# Side-chain edits in a minibinder for a ChsH2 zinc ribbon protein

The target was a ChsH2 rubredoxin-like zinc ribbon domain-containing protein from Actinomycetes, possibly a single domain of it: MSVTVQNCRTCGGRWFPARLMCPRCGSADLAPVGVERGVVEQLTHLGDVVIASVACDPEPLLVARLHGPVEPGDVVELTDDPGASGRPVAFVPPISLPREELS

The starting design was a 91-residue minibinder: NLKKRLREFIEMMKEIVVKEVKKEGGSEFLAISMVMLMLRLIKKAKAKVGPEVSKVVKEMMKLFDKEIVKFPFTKKEKKLGKKILKKLKNN

Predicted complex (target, then binder):
Amino acid sequence: MSVTVQNCRTCGGRWFPARLMCPRCGSADLAPVGVERGVVEQLTHLGDVVIASVACDPEPLLVARLHGPVEPGDVVELTDDPGASGRPVAFVPPISLPREELS
Amino acid sequence: NLKKRLREFIEMMKEIVVKEVKKEGGSEFLAISMVMLMLRLIKKAKAKVGPEVSKVVKEMMKLFDKEIVKFPFTKKEKKLGKKILKKLKNN
Repeated sequence: MSVTVQNCRTCGGRWFPARLMCPRCGSADLAPVGVERGVVEQLTHLGDVVIASVACDPEPLLVARLHGPVEPGDVVELTDDPGASGRPVAFVPPISLPREELS
Repeated sequence: NLKKRLREFIEMMKEIVVKEVKKEGGSEFLAISMVMLMLRLIKKAKAKVGPEVSKVVKEMMKLFDKEIVKFPFTKKEKKLGKKILKKLKNN
């Protein structure tokens, strides 16, 4: 899965959520790009939920709700969550052992 | 101790951000984005000036313009962020 972000074709900046103009350079030349994963920069509790900033390579820095036990520095997968007010959800990849190690 | 006071400040910051965003009619997403901005400022400030709240807040004011450009805030949202930061300074 992935989250759809905007890539500015003028300056290369990537942004979430969608804007009409690039926040960096003001260009309207923005195209959708999927981002599948990123590294948790910071996380905190806000009431009953965990929220995080997630650094994607090379961009963007995006804010997401976290699911699962996650620490700063962990790699997480990203998805859009229509039921969560359109904000990204970050989660730990499923714990599936590579089965080639069992043979 | 200083680390405990900073943790208390972080929790107070969350409360103020949520309250102020709601007063302005802002979305839940704006509120969580503001919390993450402020937390980013706190952590960068702490790394530079140590964990004393008064010094952290002073350094957050210096860092604000540099760090807010990493978030896709509108002009109106940037003004709200600065208003919130001033409220944190006065507490």

The site lay across the target's strands and neighbouring loops. Target residues L46, I51, L61 and V63 offered a hydrophobic surface, bordered by polar E41, Q42 and T44 and by the arginines R19, R65 and R87. The binder rested helix 2 on this surface, with further contacts from helix 1, helix 4 and a loop.

All structures and binding effects described here were predicted by computation, and none was measured in a laboratory. Each step edited the best design so far and was compared with it, and only improvements were carried forward.

## Step 1: F73P

Binder loop residue F73, which only grazed target R19, became proline. With this edit, predicted engagement was severely impaired, and no reliable bound pose emerged. So slight a contact hardly explained the loss; proline may have distorted the loop, or the ring may have supported the binder's own fold.

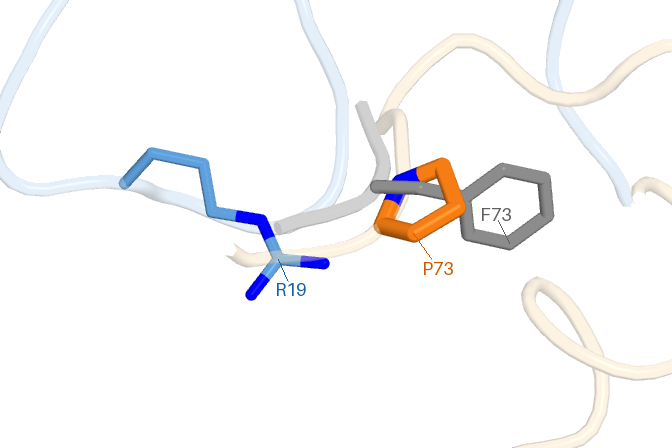
F73P overlaid on the earlier pose near target R19, with the old side chain gray, the new one orange and target residues blue. Each close-up shows one of several predicted models, with close polar atoms joined by dashes; only those that persist from model to model count as bonds in the text.

## Step 2: K14L and K43Y

Binder K14, in helix 1, hydrogen-bonded to target T44 and the H45 backbone and lay against T44 and L46. Binder K43, in helix 2, touched target Q42. After both edits, the binder showed a large loss in computed affinity and could not be placed with confidence. Leucine's inability to form side-chain hydrogen bonds was one plausible cause, and tyrosine's bulk another.

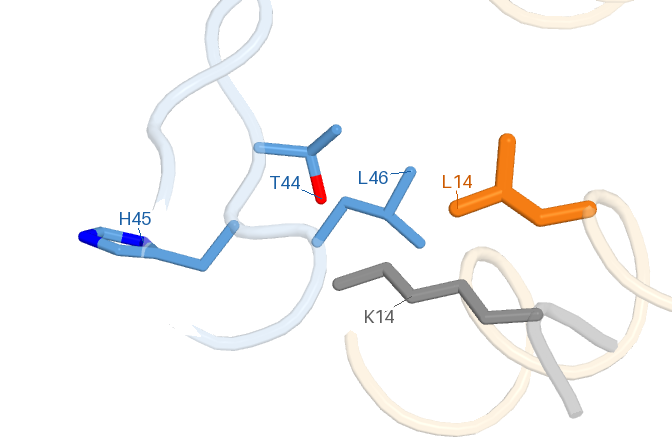
K14L beside target T44, H45 and L46.

## Step 3: K14H and P72E

Histidine replaced binder K14 beside target T44, and glutamate replaced binder P72, whose loop backbone hydrogen-bonded to target R19. The pair greatly weakened predicted binding and left the pose uncertain. Histidine may have lacked lysine's reach, although the loop edit could also have been responsible.

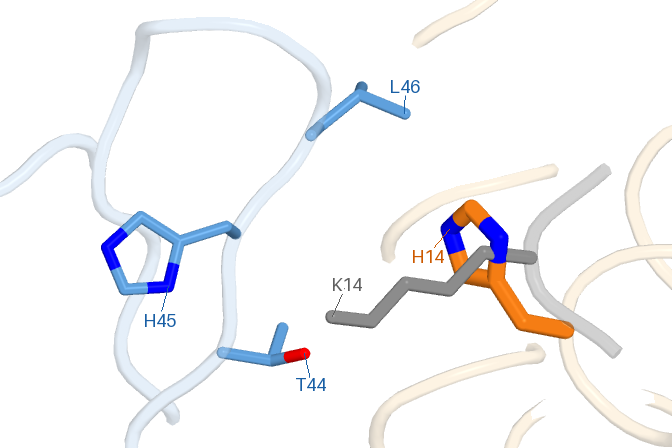
K14H beside target T44, H45 and L46.

## Step 4: V35S

Binder V35, in helix 2, rested on target I51. With serine there, modelled engagement was strongly impaired, and no dependable complex resulted. A small hydroxyl-bearing side chain probably covered the isoleucine poorly and was costly to remove from water.

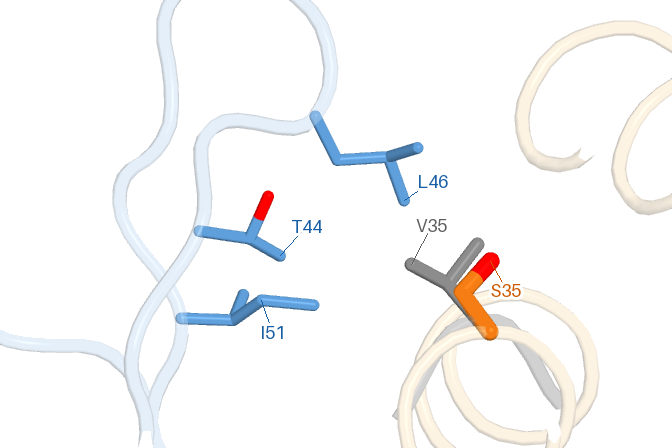
V35S near target T44, L46 and I51.

## Step 5: E28W and F71N

Binder E28, in helix 2, formed salt bridges with target R65 and R87, while binder loop residue F71 leaned on target L61. After these edits, predicted affinity fell steeply and the pose was unresolved. Both a charge pairing and a hydrophobic contact had been given up, and either might have explained the fall.

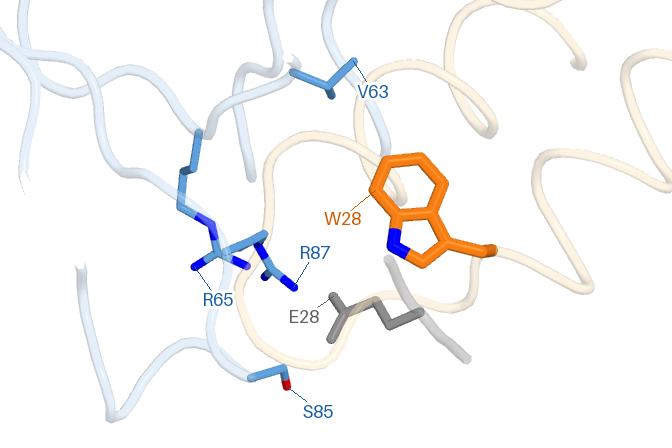
E28W overlaid on the earlier pose near target V63, R65 and R87.

## Step 6: V35I and L39E

On binder helix 2, V35 touched target I51 and L39 touched target T44. Isoleucine and glutamate at these positions sharply weakened computed binding, with no trustworthy pose. Partly burying a carboxylate seemed the likelier problem, but the milder V35I was not tested alone.

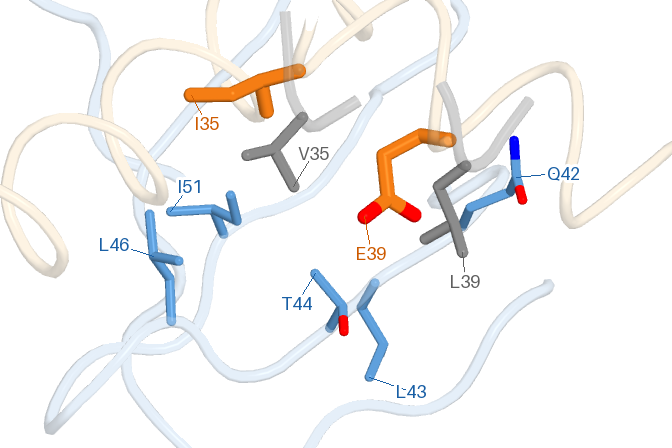
V35I and L39E overlaid on the earlier pose near target Q42, T44, L46 and I51.

## Step 7: V35F and M36W

Aromatic residues replaced binder V35, over target I51, and binder M36, which nestled among target Q42, I51, A52, S53 and V63. Predicted engagement was badly impaired, and the binder found no convincing position. One or both rings may have held helix 2 away from the strands.

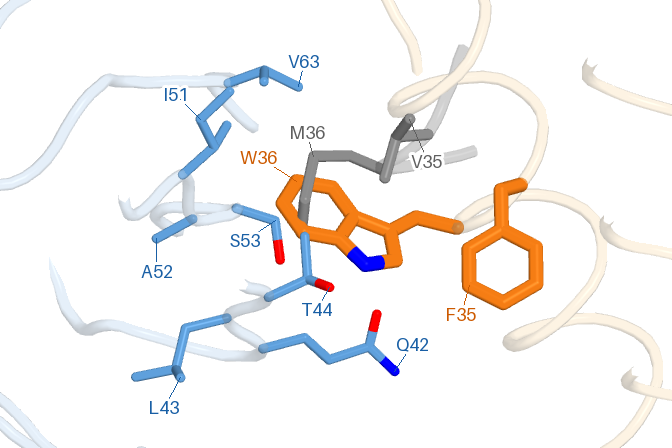
V35F and M36W near target Q42, I51, A52, S53 and V63.

## Step 8: K14L and F73Q

Leucine again replaced binder K14, the partner of target T44 and H45, while glutamine replaced binder F73 near target R19. The variant showed a large loss in expected affinity, and its contacts could not be assigned. Missing hydrogen bonds or a disturbed loop could each have contributed.

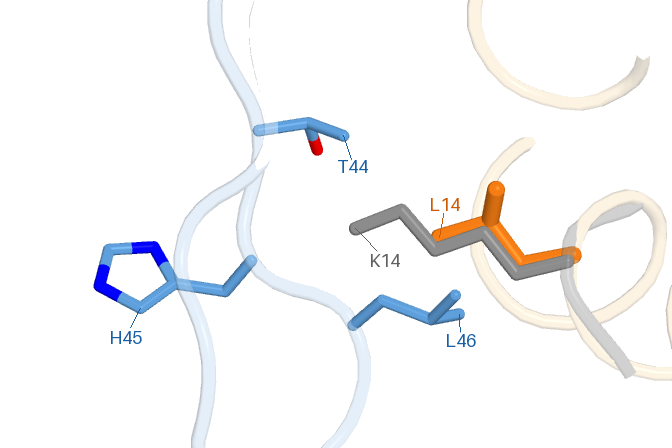
K14L overlaid on the earlier pose beside target T44, H45 and L46.

## Step 9: K14M

Binder K14 alone was changed, putting a similarly long but uncharged chain where lysine had met target T44, H45 and L46. K14M greatly weakened predicted binding and gave no reliable pose. Because methionine can mimic much of lysine's packing, the result suggested that the charged, hydrogen-bonding tip mattered.

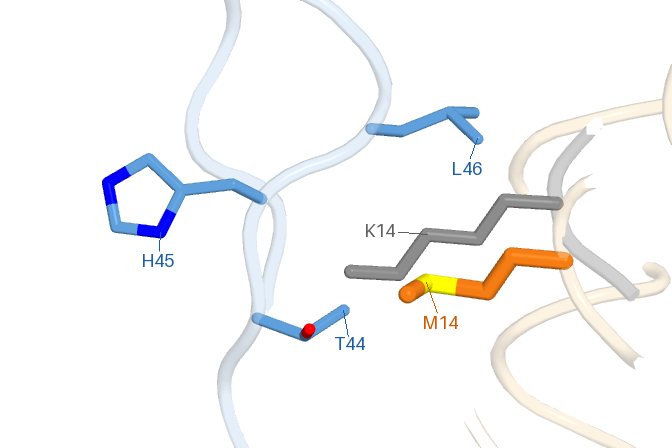
K14M beside target T44, H45 and L46.

## Step 10: M36R

Arginine replaced binder M36 in its niche by target I51, A52 and V63. Modelled engagement was severely impaired, with no clear bound arrangement. This largely nonpolar niche probably suited slim, flexible methionine better than a larger group needing water or an acidic partner.

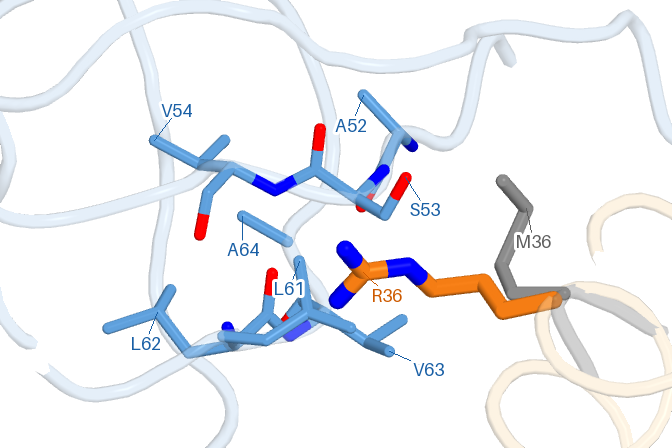
M36R overlaid on the earlier pose near target A52, S53, L61 and V63.

## Step 11: K14S and R40L

Binder K14 reached target T44 and H45, and binder R40, in helix 2, formed a salt bridge with target E41. After both edits, computed affinity dropped far below that of the best design so far, and placement was uncertain. Serine was probably too short to stand in for lysine, though the share due to R40L was unknown.

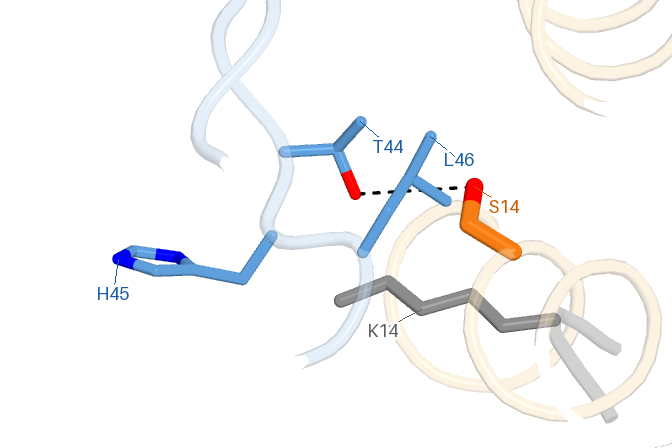
K14S beside target T44, H45 and L46.

## Step 12: E28S

Serine replaced binder E28, the partner of target R65 and R87. E28S greatly weakened predicted binding and yielded no dependable pose, so the starting design remained the best so far. The arginines apparently needed a countercharge that a short, neutral side chain could not supply.

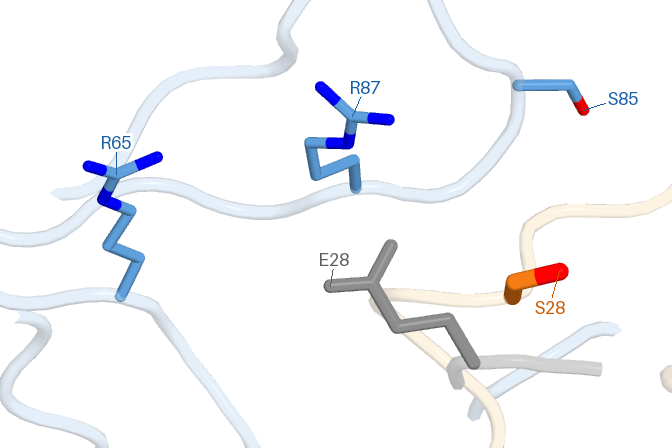
E28S near target R65, S85 and R87.

## Step 13: R40A and E77Q

Binder R40 paired with target E41, and binder E77, in helix 4, paired with target R19. With both charges removed, predicted engagement was enhanced, and this became the best design so far.

A40 only brushed target Q42, Q77 made no steady target contact, and binder F29 gained a contact with target V63. These changes did not clearly explain the gain, and neither edit could be credited alone. The salt bridges may have contributed little, as often happens where water competes for the charges.

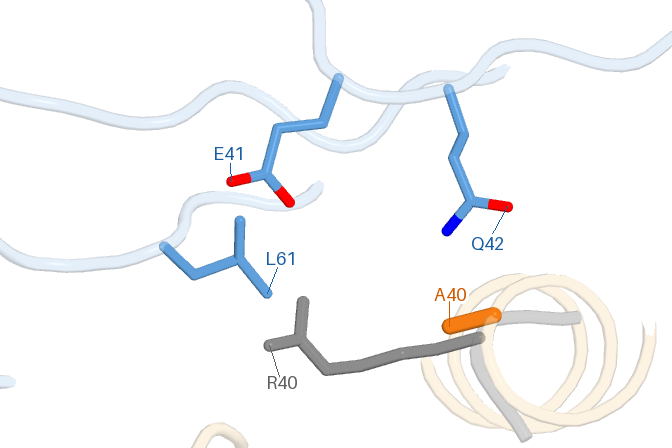
R40A near target E41, Q42 and L61.

## Step 14: E28Q

In the best design so far, binder E28 paired with target R87. After E28Q, the binder showed a large loss in predicted affinity and had no credible pose, so glutamate stayed. Glutamine has nearly the same shape, which pointed, as serine had, to a need for negative charge.

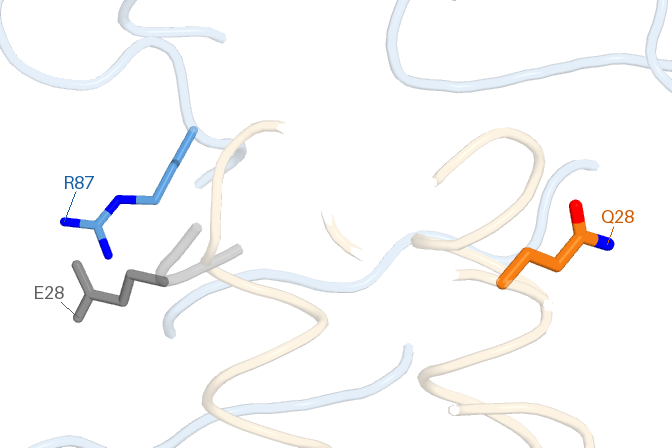
E28Q overlaid on the earlier pose beside target R87.

## Step 15: I32E

Binder I32, one helical turn from E28, lay against target I51 and V63. I32E improved predicted binding and was carried forward.

E32 still touched target I51, lay along R65 and formed salt bridges with R65 and R87. Binder V35 also gained a contact with target L46. Position 32 apparently straddled the edge of the hydrophobic surface, where glutamate's methylene groups could pack while its carboxylate reached the arginines.

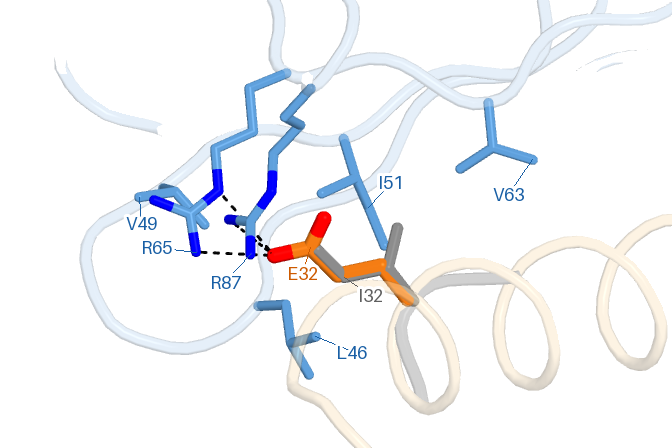
I32E near target I51, V63, R65 and R87.

## Step 16: A40R

Binder A40, whose backbone now hydrogen-bonded to target Q42, was returned to arginine. Modelled engagement was roughly preserved, and the edit was not kept. R40 regained the salt bridge with target E41 and touched target L61, but the cost of desolvating and ordering a long side chain may have cancelled the benefit.

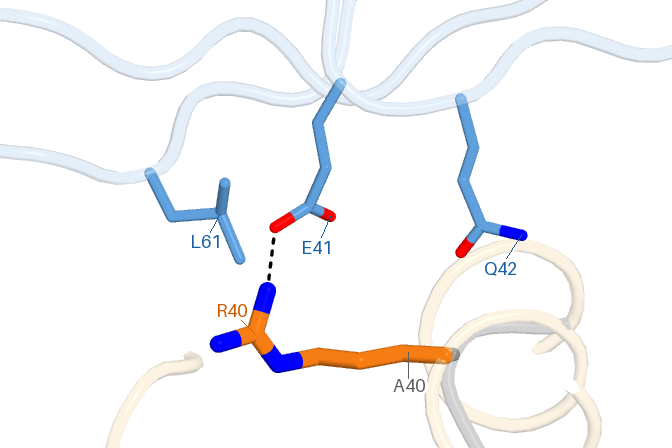
A40R near target E41, Q42 and L61.

## Step 17: A40R and P72A

Arginine again replaced binder A40 by target Q42. Alanine replaced binder P72, which touched target W15 and hydrogen-bonded through its backbone to target R19. After these edits, the binder showed a gain in predicted affinity, and both were kept.

R40 again met target E41 and L61, and A72 retained proline's contacts. Binder T74 now rested against target R19, to which binder Q77 also hydrogen-bonded. Since A40R alone had changed little, the gain probably came from P72A, at least alongside R40. Releasing proline's backbone constraint may have let the loop settle around target R19.

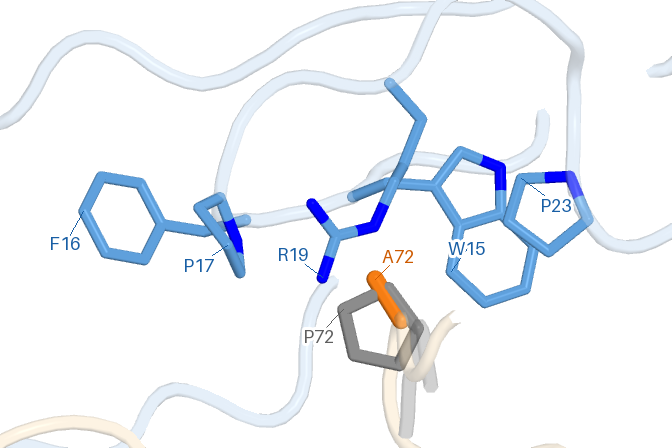
P72A near target W15, F16, P17, R19 and P23.

## The resulting design

The best design overall came from step 17. It differed from the start by I32E, P72A and E77Q, had a confidently modelled interface and was predicted to bind far better.

Its sequence was: NLKKRLREFIEMMKEIVVKEVKKEGGSEFLAESMVMLMLRLIKKAKAKVGPEVSKVVKEMMKLFDKEIVKFAFTKKQKKLGKKILKKLKNN

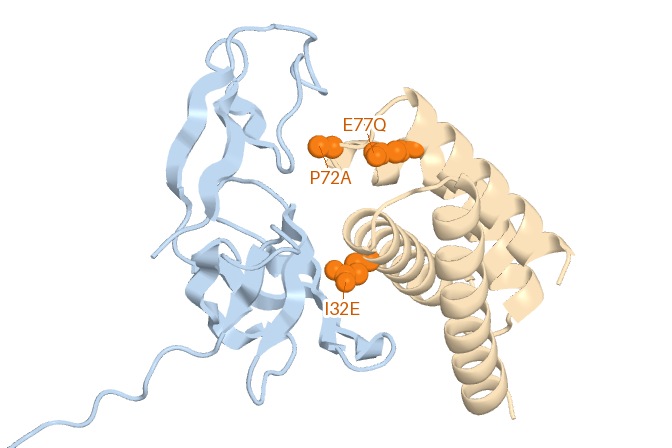
The whole final complex, with the target pale blue, the binder pale orange and the side chains that differ from the start as orange spheres.

## What this target wants from a binder

The predictions favored a helix with nonpolar side chains of moderate size over the target's strands. Binder V35 and M36 covered the area around target I51, flanked by binder L39 and the rings of F29 and F71. Beside this patch, they favored glutamates at binder positions 28 and 32, facing target R65 and R87, and a lysine at binder position 14, reaching target T44 and H45.

At the margins, binder position 40 accepted alanine or arginine about equally, and the favored arrangement near target W15 and R19 had binder A72 and a neutral Q77.

The predictions argued against neutralizing binder positions 14 or 28, and against serine at 35, arginine at 36 or proline at 73. Large aromatics at 35 and 36 and glutamate at 39 also appeared unfavorable, though that evidence came only from paired edits.